Q: The target is a TIGR02444 family protein from Thioalkalivibrio, and each chain is numbered sequentially.

Target: MPDTRATGDFWSFAETAWNDPALRERLMAWQDHHGADVIRVLFAAWHPGPLAADDLDRLHARARDWSTRATLRIRALRRRLHTPERHALYRALLELELRAEHLGALHLLQECPPPAAAAAPNRRPRADTIGERLARLEPGLPPDERTRGAAELAAIPDPD

Starting nanobody: EVQLLESGGGEVQPGGSLRLSCAASGFTSSYDIMSWYRQAPGKQREWVSTIGFSGRTLYAESVKGRFTISRDNAKNTLYLQMSSLRAEDTAVYYCARYPNFGGYGPDDNLEVWGQGTLVTVKP

Here is the predicted structure of the unmutated complex.
Amino acid sequence: MPDTRATGDFWSFAETAWNDPALRERLMAWQDHHGADVIRVLFAAWHPGPLAADDLDRLHARARDWSTRATLRIRALRRRLHTPERHALYRALLELELRAEHLGALHLLQECPPPAAAAAPNRRPRADTIGERLARLEPGLPPDERTRGAAELAAIPDPD
Amino acid sequence: EVQLLESGGGEVQPGGSLRLSCAASGFTSSYDIMSWYRQAPGKQREWVSTIGFSGRTLYAESVKGRFTISRDNAKNTLYLQMSSLRAEDTAVYYCARYPNFGGYGPDDNLEVWGQGTLVTVKP
Repeated sequence: MPDTRATGDFWSFAETAWNDPALRERLMAWQDHHGADVIRVLFAAWHPGPLAADDLDRLHARARDWSTRATLRIRALRRRLHTPERHALYRALLELELRAEHLGALHLLQECPPPAAAAAPNRRPRADTIGERLARLEPGLPPDERTRGAAELAAIPDPD
Repeated sequence: EVQLLESGGGEVQPGGSLRLSCAASGFTSSYDIMSWYRQAPGKQREWVSTIGFSGRTLYAESVKGRFTISRDNAKNTLYLQMSSLRAEDTAVYYCARYPNFGGYGPDDNLEVWGQGTLVTVKP
């Protein structure tokens, strides 16, 4: 079972990002126009590291597996039911989709848990680290979008 | 359709306390992000506080230590407990909801605002 502290730290980061309207708009555009997985993006931006190439490949595979088996199927059904006559069912599916999304984050934490003890400080700019992770985890992102988004994600304050 | 209704505003002396409520009708989720904003006469609307889907709370510097945001998911209600009120806290207070991220499309902008409740801190 993943560490409850690590799970709380990730969600605190994600909520801070989501409270920023510019970041929220960018992340939604990445999802809608470039097929990005918002949870995977936020996990890459948050993870205190290190993450080797093999770690990133496992994260990508684990996220894609869950998304294709559950989250994306629920989303597709929900979107087909976006009518006034089916509003109650639409809302139930949205709630289920959000629960599946949160479980997806738990899968990533299980796959690559953060270090238990404080690691040596990363000397590289955080934006470069995030950019390299996103290049591997989200290859559909245009490079200029990735660079800008990595800088914005790096500016998110650390969770307390 | 989601509708938000604020209540609990009123007149109060400096140093006093008020508790604002925001009742949600229609669709809500424990994963929604809920916020309080305020707008003083002649000023732009400013952010006050946010409660996230994990229960984490965020506050504007001007209200830290004096205001407490909370939510009761069973009652679909957001609260703002305000204490040590000052004249500069006089404003119309609005609650707002933004659903948690997910597979929303371009037409799924679900940011919803209430009508506001007036808080007046007497001089």

A: All structures and changes in binding described here are predictions, not measurements.

Q: What does the binder replacement Ser29Ile do in CDR1?

A: It ranks worse than the start. Ser29 hydrogen-bonds to target Glu95, which an isoleucine side chain cannot do. That may explain the loss, though the variant has no reliable pose.

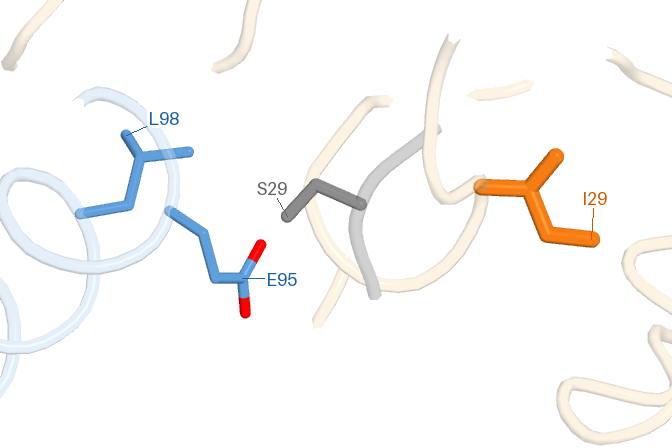
Ser29Ile near target Glu95 and Leu98, with the old side chain gray, the new one orange and target residues blue. Only one of the repeated predictions is pictured each time, with dashes for its possible hydrogen bonds; the description keeps to bonds found in a majority of the models.

Q: And Tyr31Phe, in the same loop?

A: The ranking hardly moves, so the start remains the current lead. Tyr31 lies against target Glu95, Leu98, Arg99 and His102. Phenylalanine keeps only Leu98 and Arg99, suggesting that the ring matters more than its hydroxyl.

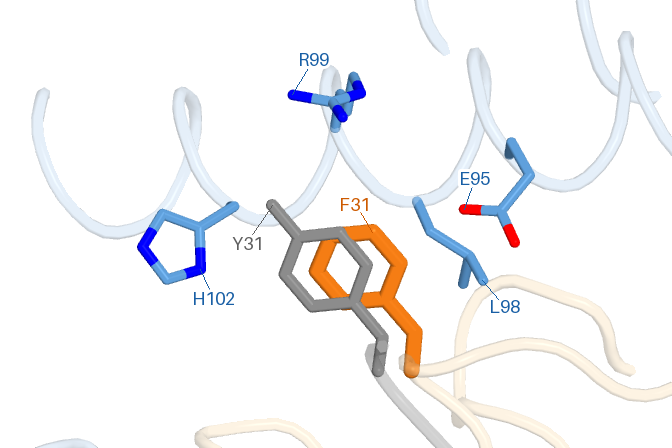
Tyr31Phe beside target Glu95, Leu98, Arg99 and His102.

Q: How does Asp108Leu fare in CDR3?

A: It is favored by the calculation and becomes the current lead. Aspartate only grazes the target, whereas leucine rests against its Arg78 and Leu94. Nonpolar packing probably outweighs a lost hydrogen bond between the binder's Gly103 backbone and target Arg78.

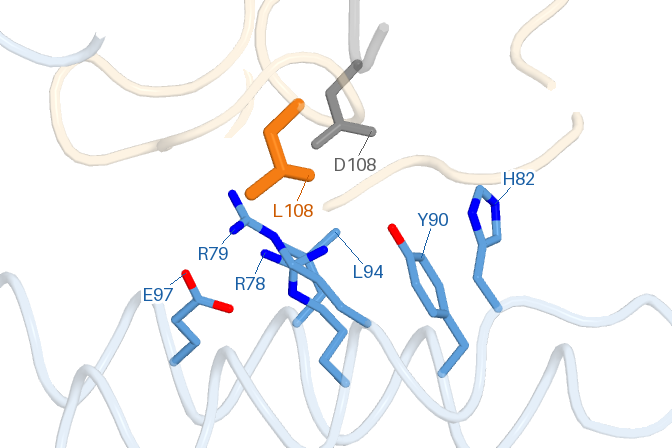
Asp108Leu near target Arg78, Tyr90 and Leu94.

Q: What about Tyr98Val, also in CDR3?

A: It ranks far worse. Tyr98 leans on target Arg24, which the short, branched valine may not reach, although the variant's placement is uncertain.

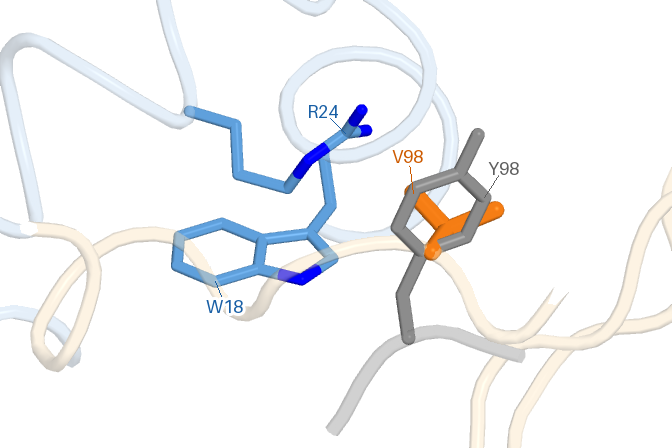
Tyr98Val beside target Trp18 and Arg24.

Q: And nearby Asn100Arg?

A: This is predicted to diminish binding sharply. Asn100 sits against target Leu98, where a long, charged side chain may fit poorly. There is no dependable pose to confirm that.

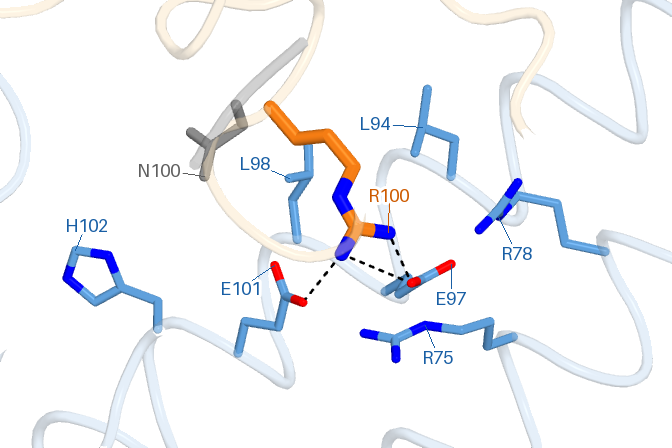
Asn100Arg among target Leu94, Glu97, Leu98 and Glu101.

Q: What comes of Gly26Ser + Leu108Arg?

A: The pair is strongly disfavored. In the current lead, CDR1's Gly26 skims target His87 and Arg91, while Leu108 contacts target Arg78 and Leu94. A new arginine could repel Arg78, but the pose is uncertain and neither replacement is isolated.

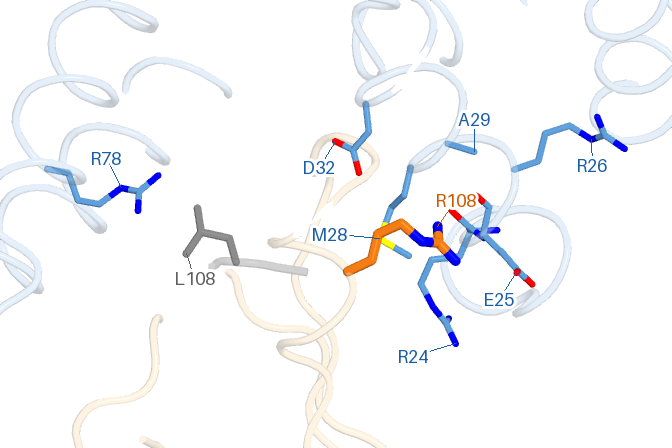
Leu108Arg overlaid on the earlier pose, with target Arg24, Met28, Asp32 and Arg78.

Q: And Phe101Ile + Asp107Val, both in CDR3?

A: They are predicted to destabilize the complex greatly. Phe101 nestles among target Trp11, Ala14, Trp18, Ile39 and Leu42, and Asp107 hydrogen-bonds to target Tyr90. Isoleucine may fill that hydrophobic pocket less well, but two changes and no trustworthy pose leave the cause open.

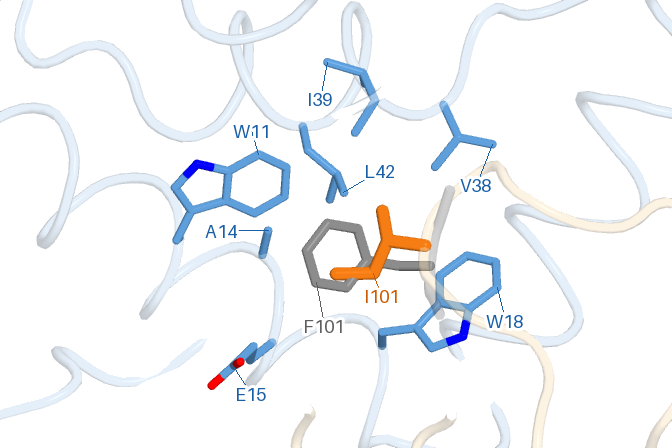
Phe101Ile among target Trp11, Trp18, Ile39 and Leu42.

Q: What does Asn100Pro do?

A: It ranks about level and is not kept. Proline touches target Leu98 as asparagine does. Given the arginine result, this position seems to suit compact residues.

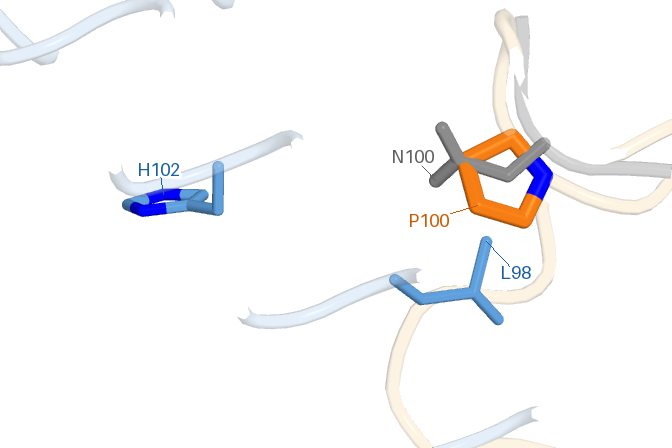
Asn100Pro beside target Leu98 and His102.

Q: How about Ser29Asn?

A: It is inferior by the score. Asparagine can form hydrogen bonds, but may be too long to reproduce serine's bond to target Glu95. Its pose is unresolved, though size would also account for the isoleucine result.

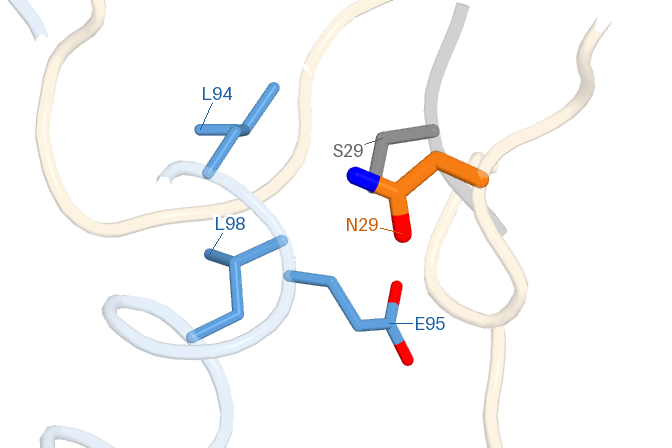
Ser29Asn near target Leu94, Glu95 and Leu98.

Q: What happens with Arg56Ser + Tyr98Phe?

A: Together they are predicted to boost binding, giving a new current lead. In CDR2, Ser56 keeps arginine's contact with target Ser12 and adds a hydrogen bond to target Glu15. Phe98, like tyrosine, rests on target Arg24. The added bond may help, but this trial cannot divide the credit.

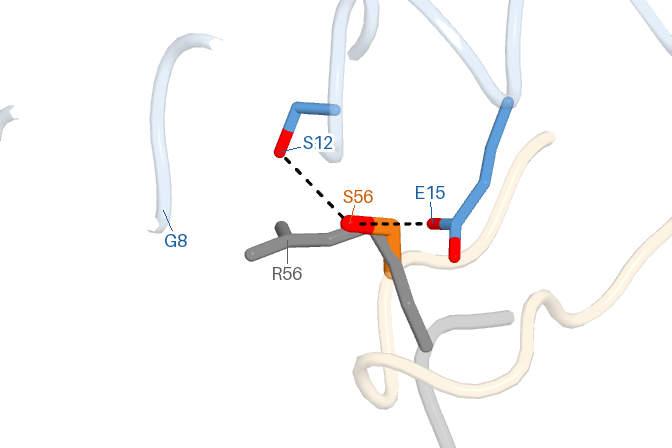
Arg56Ser near target Gly8, Ser12 and Glu15.

Q: And Ser56Arg + Asn100Pro?

A: That combination ranks worse. Arg56 bonds to the backbone of target Gly8, but target Glu15 loses hydrogen bonds from binder residue 56 and the binder's Phe53 backbone. Pro100 still touches target Leu98. Since proline alone is neutral in an earlier design, losing serine is the likelier cause.

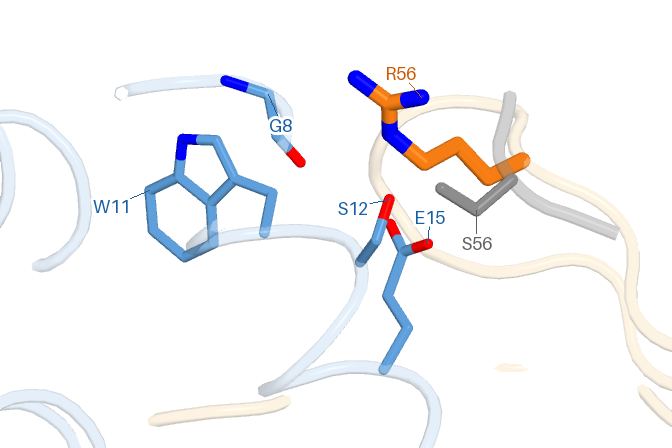
Ser56Arg near target Gly8, Trp11, Ser12 and Glu15.

Q: How does Leu108Ile compare?

A: Predicted binding is essentially unchanged, and leucine stays. Leu108 here contacts target Tyr90 and Leu94, while isoleucine retains only Leu94. Either hydrophobic shape appears adequate.

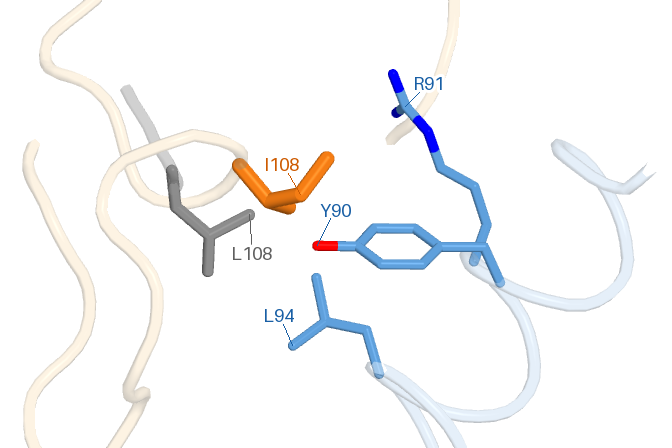
Leu108Ile beside target Tyr90, Arg91 and Leu94.

Q: What about Phe27Tyr + Phe98Leu?

A: This variant is superior by the score and becomes the current lead. In CDR1, either ring at 27 lies against target Arg91. Binder Leu98 only brushes target Arg24, where phenylalanine makes fuller contact, and binder Pro99 now meets that arginine. These contacts do not clearly explain the gain or assign it to either replacement.

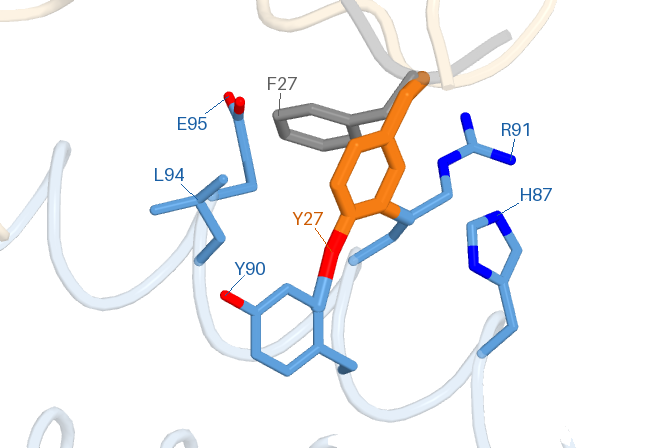
Phe27Tyr near target Arg91, Leu94 and Glu95.

Q: And Thr50Tyr + Pro99Glu?

A: The calculation heavily disfavors them. In CDR2, Tyr50 trades threonine's hydrogen bond with target Asn19 for one with Thr16. Glu99 gives up proline's packing against target Arg24 and Met28 and forms a salt bridge with target Arg91, which also lies near the like-charged binder Arg97. Binder Trp47 and Leu58 lose contact with Asn19. This suggests a shifted fit, which either replacement could cause.

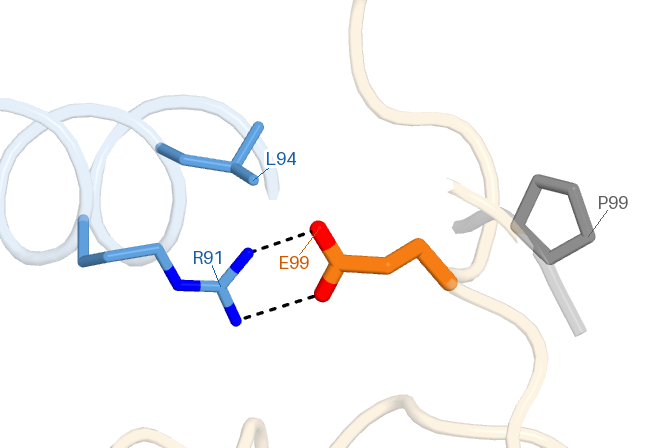
Pro99Glu near target Arg91 and Leu94, with the old binder overlaid on the new pose.

Q: What does Asp107Ile do?

A: It is predicted to stabilize the complex and is carried forward. Aspartate's hydrogen bond to target Tyr90 gives way to packing against target Leu94, plausibly extending the hydrophobic patch beside binder Leu108. Elsewhere, binder Glu1 gains a hydrogen bond to target His87, and binder Glu111 a salt bridge to target Arg24.

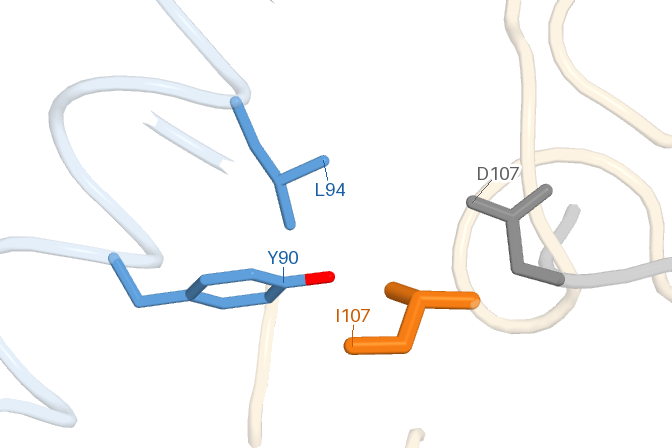
Asp107Ile near target Tyr90 and Leu94, with the old binder overlaid on the new pose.

Q: And Tyr31Lys?

A: It ranks far worse. Lysine keeps the contact with target Leu98 but loses those with Glu95, Arg99 and His102. A flexible, positive chain is probably a poor substitute for a broad ring near that arginine.

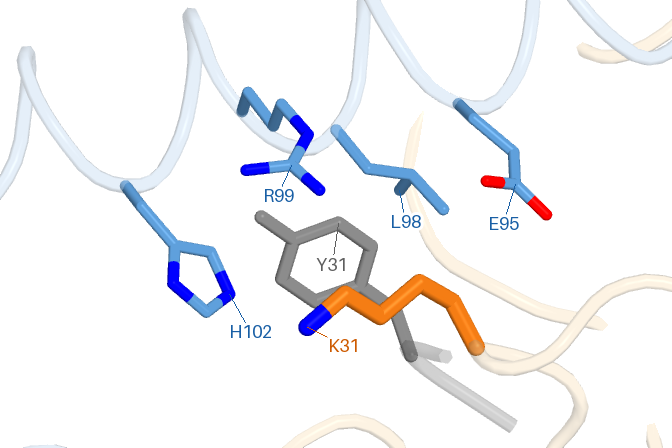
Tyr31Lys beside target Glu95, Leu98, Arg99 and His102.

Q: Which design ranks best overall?

A: The one carrying Phe27Tyr + Arg56Ser + Tyr98Leu + Asp107Ile + Asp108Leu. It ranks far better than the start, and its interface is predicted with confidence.

Sequence: EVQLLESGGGEVQPGGSLRLSCAASGYTSSYDIMSWYRQAPGKQREWVSTIGFSGSTLYAESVKGRFTISRDNAKNTLYLQMSSLRAEDTAVYYCARLPNFGGYGPILNLEVWGQGTLVTVKP

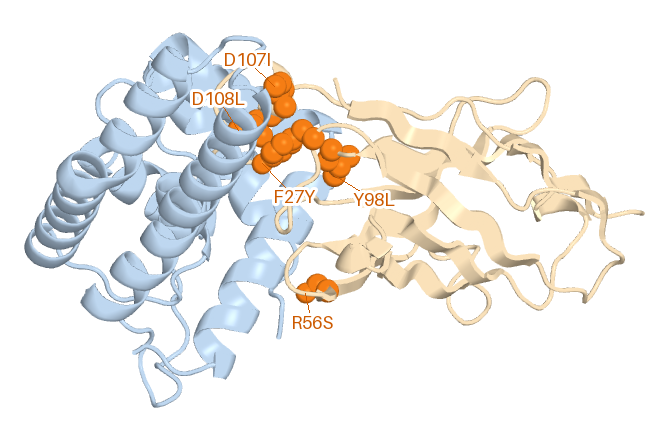
The whole final complex, with the target pale blue, the binder pale orange and side chains that differ from the start as orange spheres.

Q: What does this target want from a binder?

A: The predictions favor hydrophobic side chains over aspartate at binder positions 107 and 108, against target Leu94. They also favor an aromatic ring at 31, serine at 29 facing target Glu95, a compact residue at 100 and probably serine at 56. Binder Tyr27 and Leu98 are favored as a pair.

The best design also keeps binder Phe101 against target Trp11 and Trp18, Thr50 bonded to target Asn19, and Pro99 on target Arg24 and Met28, though none is varied alone. Binder Phe53 and Ser54, never replaced, hydrogen-bond to target Glu15.

The predictions argue against isoleucine or asparagine at binder position 29, lysine at 31, valine at 98 and arginine at 100. They also disfavor Gly26Ser + Leu108Arg, Phe101Ile + Asp107Val and Thr50Tyr + Pro99Glu, each judged only as a pair.